# Fitting a minibinder to a bacterial DUF3168 domain-containing protein

Target sequence: MSDYRVADGFNVALGSLTTLDPQPRSAGIQYTRQSFAGDGTPINEGPYVVLIWDVIGTKTQYQSILTTFGLLSADSNDVTVYVRDENFDYVRMNGKAIKPLPGTGVEYKSYFIRDFTILIRDLEDVS

Starting binder sequence: SRKEFEEAERILRDLSEQNHVAQLKYDAEEARGGASPKTTRRLNALNAKVYAATKVYVAARRRQ

Co-folded model of the target and the binder:
């Protein structure tokens, strides 16, 4: 029964992470690409995770989520996340959260946003 | 079902419209030195209703 969690900054302890509310969904940790060194050794270009909220319905909800990621006033931010890996185990990792573009699907210039998405890239184990 | 999802979306859209109007009033009052208690209570109530409706929307979308 693990929930996705986040905090502003790297290397934040698990107990200091904020449980996201509402909880997003995700396909788990994924890799951007694989390449190979000259001797055939694989090189990964860094894993990422995509968090998706099916809908955001208020300005408060929008601002609260962005504030939790440190993205309210920045286009990107270093974060600690607690997310599900490819084996359905939850892991704590550092990453760079990317501020989404303003959502499409807004009705009447409201804060009704479908599939609100935050990308966290360059995931690395915490120290 | 599709009908459950369409109803959940209709309810959420209606509440989101009401929330937007209340938010604009709140923002205007804040810009003039602070929102009144009445405006703040109205916005807080609509925020809560929208939040509840988003949960219904998500559940209905996933069951569709």
């Amino acid at each position: 029964m693990s929930d996705y969690r986040v905090a502003d900054g790297f290397n934040v302890a698990l107990g200091s992470l904020t449980t996201l509310d509402p909880q997003p969904r995700s396909a788990g940790i994924q890799y951007t690409r694989q390449s190979f060194a000259g001797d055939g050794t694989p090189i990964n270009e860094g894993p990422y995770v995509v968090l998706i909220w099916d809908v955001i319905g208020t300005k408060t909800q929008y601002q609260s989520i962005l504030t939790t990621f440190g993205l309210l006033s920045a286009d990107s931010n270093d974060v600690t996340v607690y997310v599900r890996d490819e084996n359905f185990d939850y892991v704590r990792m550092n990453g760079k959260a990317i501020k989404p573009l303003p959502g499409t699907g807004v009705e009447y210039k409201s804060y009704f946003i479908r599939d609100f998405t935050i990308l966290i890239r360059d995931l690395e184990d915490v120290s | 079902s599709r009908k459950e999802f369409e109803e959940a979306e209709r309810i959420l859209r209606d509440l989101s419209e009401q929330n937007h109007v209340a938010q604009l009033k709140y923002d205007a009052e804040e810009a003039r030195g602070g929102a009144s208690p009445k405006t703040t209570r109205r916005l807080n109530a609509l925020n809560a209703k929208v939040y509840a409706a988003t949960k219904v929307y998500v559940a209905a979308r996933r069951r569709q």

The site on this DUF3168 domain-containing protein is mostly loops. The target's Asp54 to Thr58 stretch runs into a helix at Lys59, flanked by loops carrying Asp21 and Lys109 to Asp115. The 64-residue binder meets it with two helices.

All complexes here are modeled, so structures and binding outcomes are predictions rather than measurements. Each variant is built on and compared with the baseline, the best design so far.

## The two helices and the target's loops

What follows from changing binder Tyr51 to Ala and Arg61 to Met? Tyr51 hydrogen-bonds to target Asp21. Arg61 forms salt bridges with target Asp54 and Asp115 and bonds to the Asp54 backbone, though it sits near the target's like-charged Arg25.

The variant is far less likely to bind, by the model, and cannot be placed reliably. Lost polar contacts are a plausible cause, but neither change can be singled out.

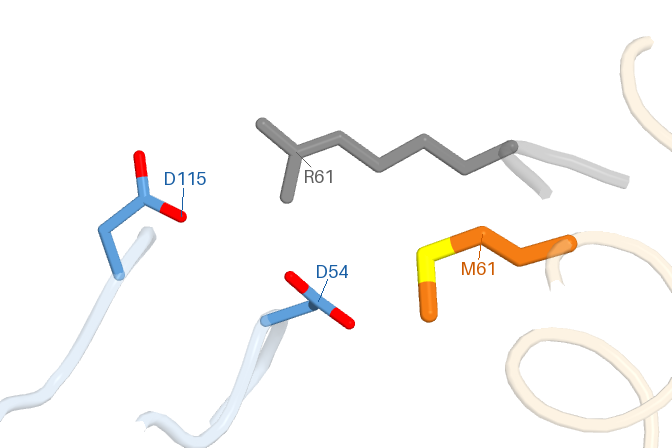
Arg61 to Met beside target Asp54 and Asp115, with the old side chain gray, the new one orange and target residues blue. These views use one predicted model apiece and draw its polar contacts as dashes; only those that persist from model to model count as bonds in the text.

How does the binder take Leu12 to Phe with Asn47 to Ser? Leu12 rests against target Val55 and Phe112, and Asn47 against target Thr58.

The pair is predicted to be tolerated, without a gain, and is not kept. Phe12 also reaches target Ile56 and Gly57, while Ser47 only grazes Thr58 and binder Thr54 leaves target Val55. Gains and losses may cancel.

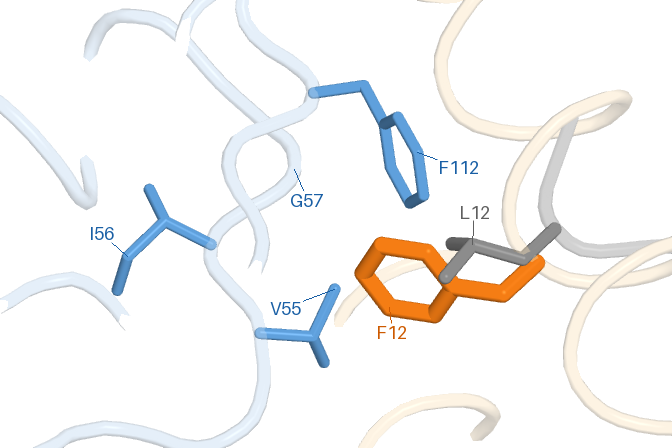
Leu12 to Phe among target Val55, Ile56, Gly57 and Phe112.

What about Asn19 to Gln, in the binder's first helix? Asn19 lies against target Thr58.

Predicted affinity decreases sharply. Gln19 touches the same residue, so the contacts do not explain the drop.

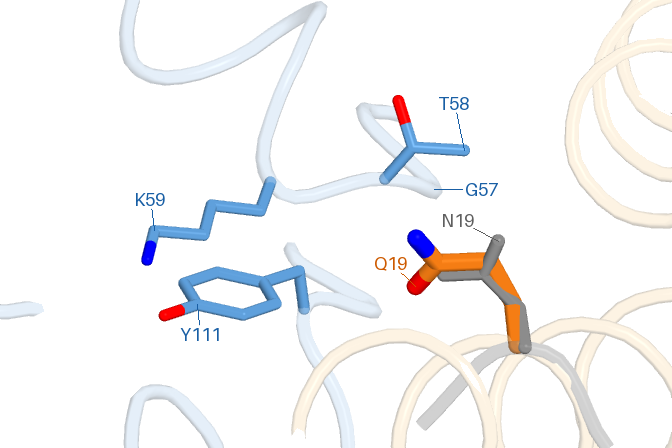
Asn19 to Gln near target Gly57, Thr58, Lys59 and Tyr111.

What happens on changing binder Glu9 to Lys? Glu9 forms a salt bridge with target Arg114.

Computed binding goes down steeply. Lys9 finds no lasting partner, binder Leu12 loses target Val55, and binder Arg13 loses target Phe112. Replacing attraction to Arg114 with a like charge probably unsettles this end of the helix.

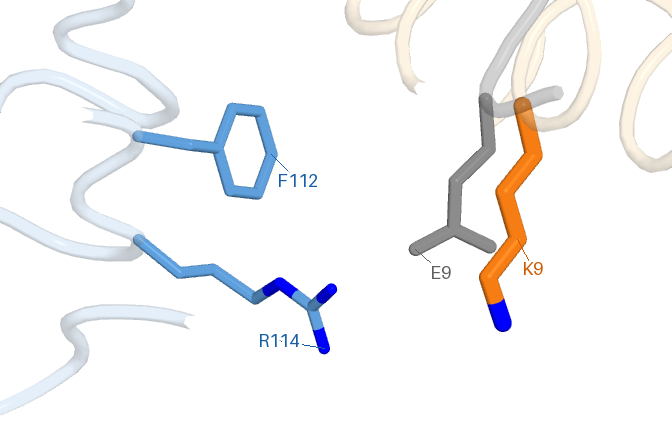
Glu9 to Lys beside target Phe112 and Arg114.

How does Tyr57 to Ala fare in the binder's second helix? Tyr57 leans on target Val55.

This variant is expected to be a much weaker binder, and its position on the target is uncertain. A methyl group likely cannot cover the hydrophobic valine as the ring does.

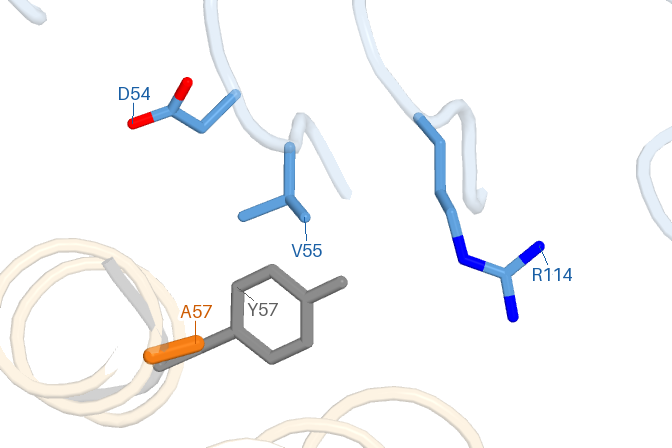
Tyr57 to Ala near target Asp54, Val55 and Arg114.

## Along the flanks of the site

What comes of binder His20 to Tyr with Gln23 to Val? His20 touches target Lys109 and Ser110 and hydrogen-bonds to the Lys109 backbone. Gln23 meets target Lys59 and Tyr111.

Predicted affinity decreases. Tyr20 adds contact with Tyr111 but lacks the backbone bond, and the shorter Val23 no longer reaches Lys59. Either loss could be responsible.

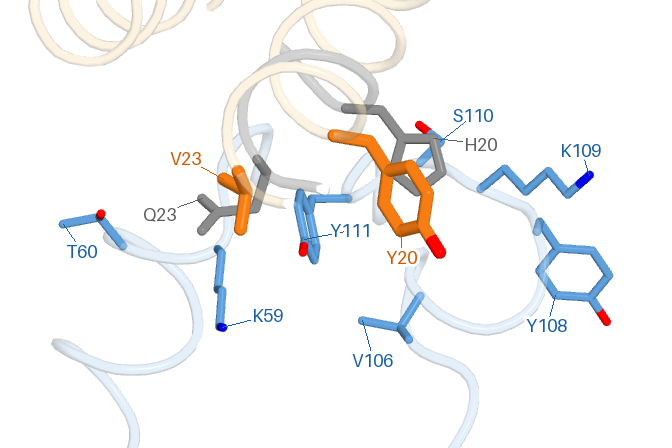
His20 to Tyr and Gln23 to Val around target Lys59, Lys109, Ser110 and Tyr111.

Where do binder Tyr57 to His and Val58 to Ile lead? These neighbors contact target Val55 and Asp54, respectively.

Together they are predicted to be very damaging. His57 still meets Val55, but Ile58 only brushes target Pro22, Gln23 and Asp54, and binder Arg62 loses its salt bridge to Asp54. The smaller ring or the bulkier neighbor may seat the helix less well.

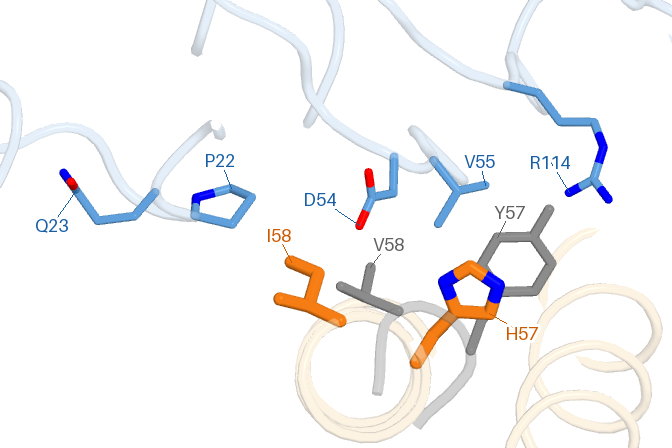
Tyr57 to His and Val58 to Ile near target Pro22, Gln23, Asp54 and Val55.

What is the effect of binder Arg13 to Gln plus Asp27 to Asn? Arg13 pairs with target Glu107 and touches target Phe112, close to the target's positive Arg114. Asp27 pairs with target Lys59.

By the model, binding becomes much less likely. Gln13 keeps the Phe112 contact, while Asn27 hardly meets Lys59. Losing both salt bridges probably outweighs any relief from repulsion, though their shares are unknown.

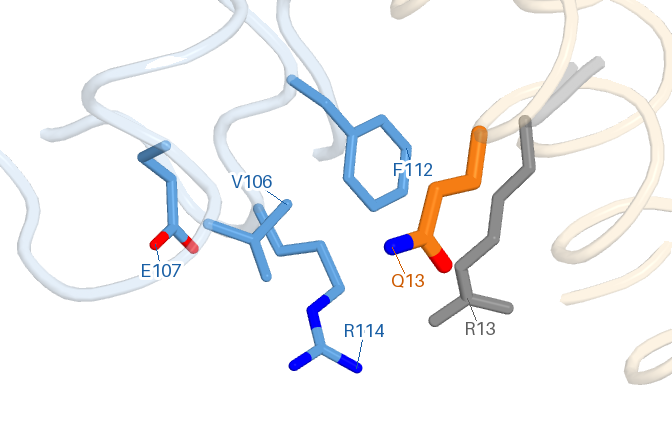
Arg13 to Gln near target Glu107, Phe112 and Arg114.

## Around the target's Val55 to Gln61 stretch and Arg114

How do binder Asn47 to His and Val50 to Thr compare with the baseline? Both original residues touch target Thr58, and Val50 also covers target Gly57.

Computed binding stays about level, and the baseline stands. His47 adds a hydrogen bond to target Thr60, while Thr50 keeps the valine's contacts. The bond may be worth little, or be offset by the more polar threonine.

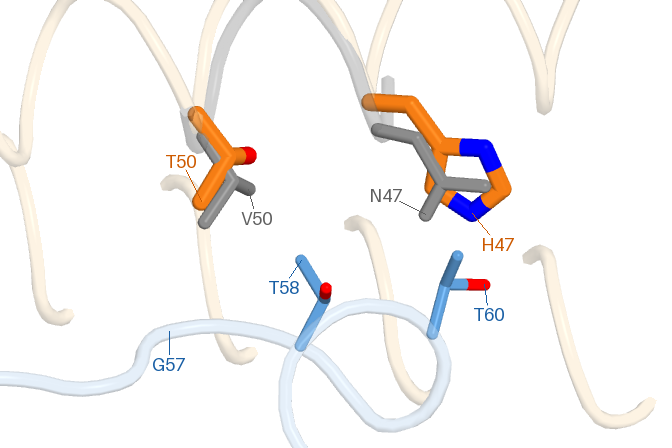
Asn47 to His and Val50 to Thr beside target Gly57, Thr58 and Thr60.

What does binder Thr54 to Gln do? Thr54 sits against target Val55.

The change is predicted to be advantageous, and this variant becomes the baseline. Gln54 keeps that contact and hydrogen-bonds to both the Val55 backbone and target Gln61. Its longer side chain apparently carries an amide to partners that threonine cannot reach.

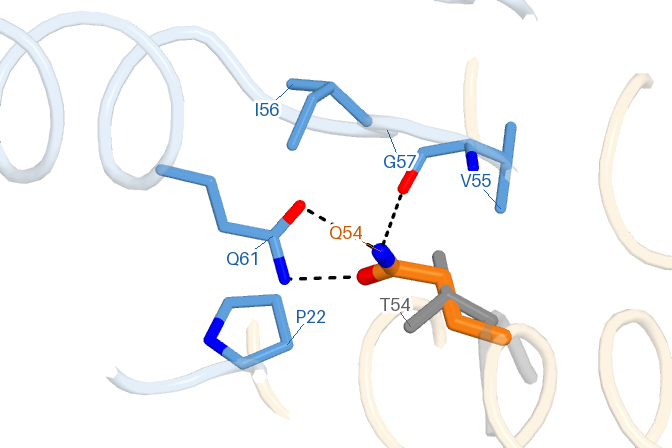
Thr54 to Gln among target Val55, Ile56, Gly57 and Gln61.

What if the binder then takes Glu9 to Ala and Gln54 to His? Glu9 pairs with target Arg114, and Gln54 bonds to target Val55 and Gln61.

A far weaker binder is expected, with no dependable placement on the target. Alanine cannot form the salt bridge, and histidine may not reproduce the amide's bonds, so either could contribute.

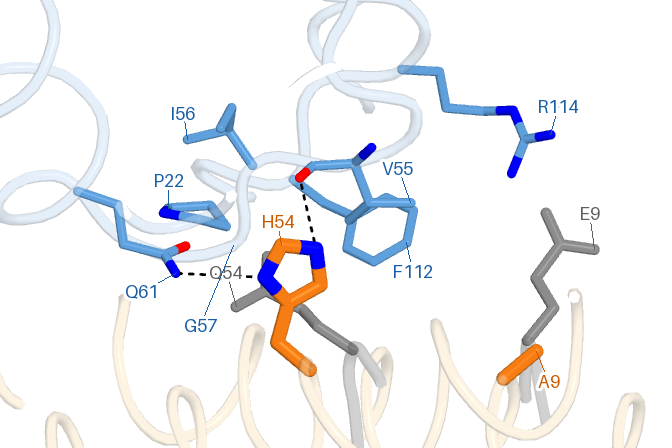
Glu9 to Ala and Gln54 to His with target Val55, Gln61, Phe112 and Arg114.

How does the binder respond to Arg13 to Ser and Arg61 to Ala? In this baseline, Arg13 touches target Phe112 near Arg114, and Arg61 bridges target Asp54 and Asp115.

Computed binding goes down. Neither small residue holds a contact. Binder Gln54 gains a backbone bond to target Gly57, but binder Ser16 loses one, and binder Leu12 and Asn19 lose contacts too. The arginines together seem to help more than nearby positive charges hinder.

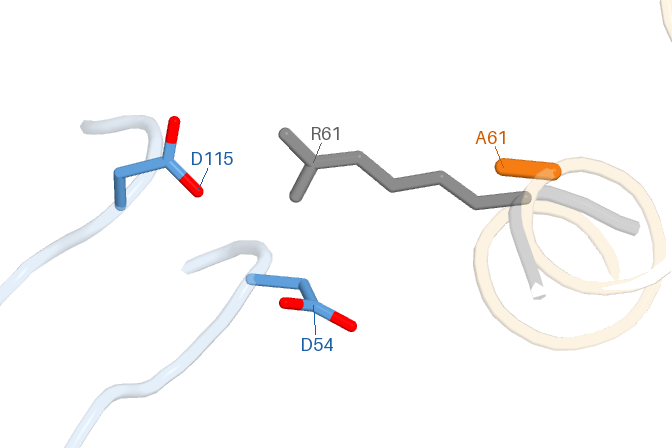
Arg61 to Ala beside target Asp54 and Asp115.

What results from binder Glu9 to Asp alone? The glutamate's partner is target Arg114.

Predicted affinity is essentially unchanged, so the variant is set aside. Asp9 preserves the salt bridge, although binder Ser16, Asn19 and His20 each lose a contact. Charge appears to matter more than length here.

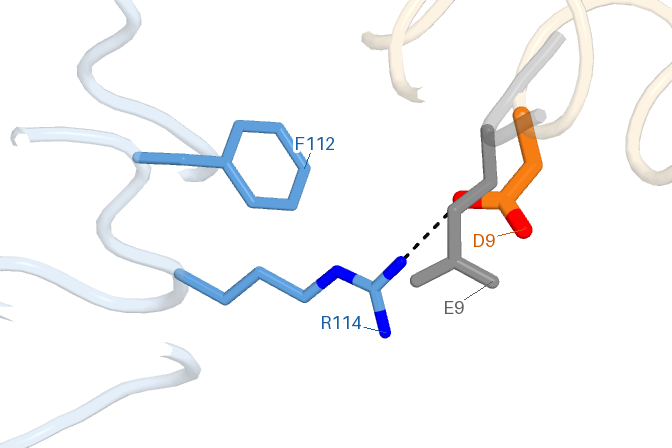
Glu9 to Asp near target Phe112 and Arg114.

And Glu9 to Asp combined with Asn47 to Glu? Binder Glu9 pairs with target Arg114, while Asn47 only skims target Thr58 and Thr60 in this baseline.

Predicted affinity increases, and both changes enter the baseline. Asp9 holds the bridge, and Glu47 settles against both threonines, hydrogen-bonding to Thr58. Since Asp9 alone makes little difference, the gain likely comes from Glu47, whose reach and carboxylate suit this hydroxyl-bearing patch.

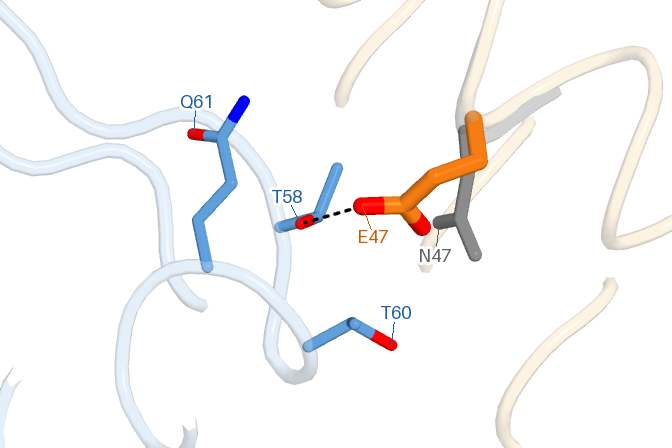
Asn47 to Glu beside target Thr58, Thr60 and Gln61.

## The ends and middle of the interface

What do binder Asp9 to Leu and Asp27 to Glu bring? The aspartates form salt bridges with target Arg114 and Lys59, respectively.

The pair is predicted to be severely damaging, and the binder shifts on the target. Glu27 keeps its bridge, but Leu9 merely grazes target Val55, and binder Leu12 and Arg13 leave target Phe112. The missing charge at position 9 is the likelier cause, though it is not isolated here.

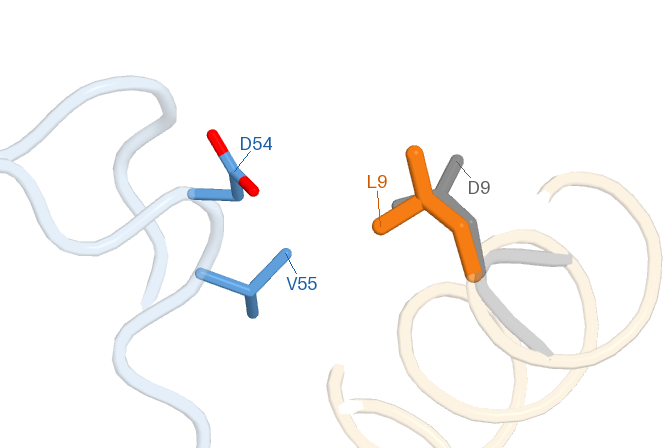
Asp9 to Leu near target Asp54 and Val55, with the old binder laid onto the new pose.

How do binder Gln54 to Asn and Val58 to Lys turn out? Gln54 bonds to the target's Val55 backbone and Gln61, and Val58 touches target Asp54.

This variant is less likely to bind, by the model. Asn54 keeps the Gln61 bond but loses the backbone one, perhaps for lack of reach. Lys58 touches Asp54 without forming a salt bridge and may share the blame.

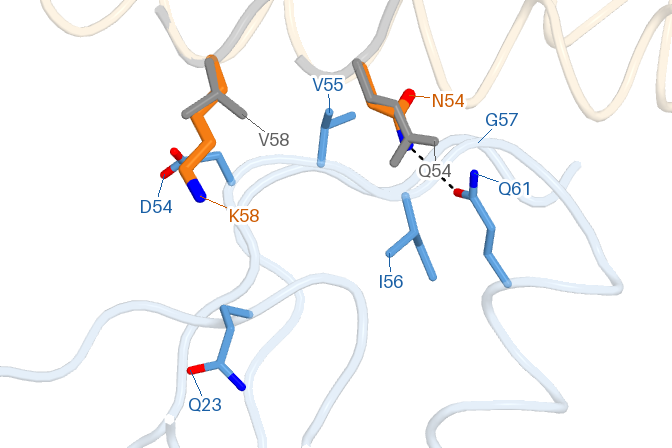
Gln54 to Asn and Val58 to Lys around target Asp54, Val55 and Gln61.

What does binder Asn19 to Gln do in the present baseline? Asn19 still lies against target Thr58.

Computed binding goes down sharply, as it does in the starting design. Gln19 retains Thr58, while binder Glu47 loses target Thr60. The extra length may fit poorly, but the contacts offer no firm explanation.

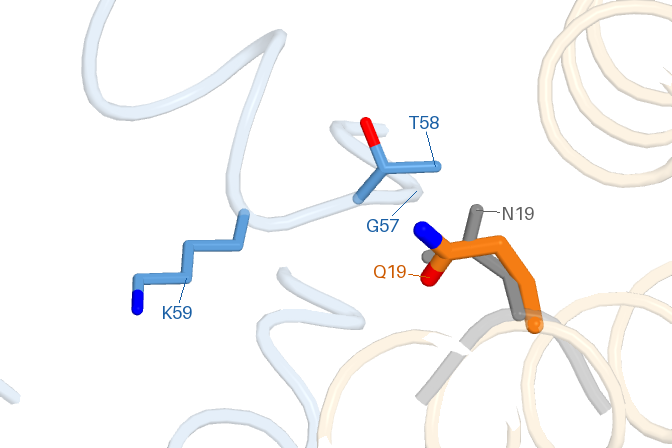
Asn19 to Gln near target Gly57, Thr58 and Lys59.

## What this target wants

The best design carries Glu9 to Asp, Asn47 to Glu and Thr54 to Gln. It is expected to be a much stronger binder than the start, and its interface is modeled with confidence.

Final binder sequence: SRKEFEEADRILRDLSEQNHVAQLKYDAEEARGGASPKTTRRLNALEAKVYAAQKVYVAARRRQ

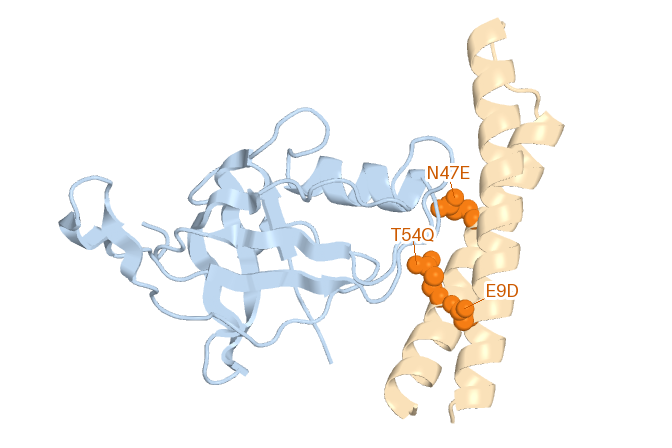
The final complex, with the target pale blue, the binder pale orange and side chains that differ from the start as orange spheres.

On the first helix, the predictions favor an acid, Asp or Glu, at position 9 facing target Arg114, a hydrophobic residue at 12 over target Val55 and Phe112, and Asn19 against target Thr58. On the second, they favor Glu47 at the target's Thr58 and Thr60, Gln54 bonding to the target's Val55 backbone and Gln61, and the large ring of Tyr57 over Val55.

Evidence from paired changes is less certain, but supports keeping binder Arg61 at target Asp54 and Asp115, an acid at 27 for target Lys59, and the binder's Arg13, His20, Gln23, Tyr51 and Val58. The clearest things to avoid are a positive charge at position 9, glutamine at 19 and cutting Tyr57 back to alanine.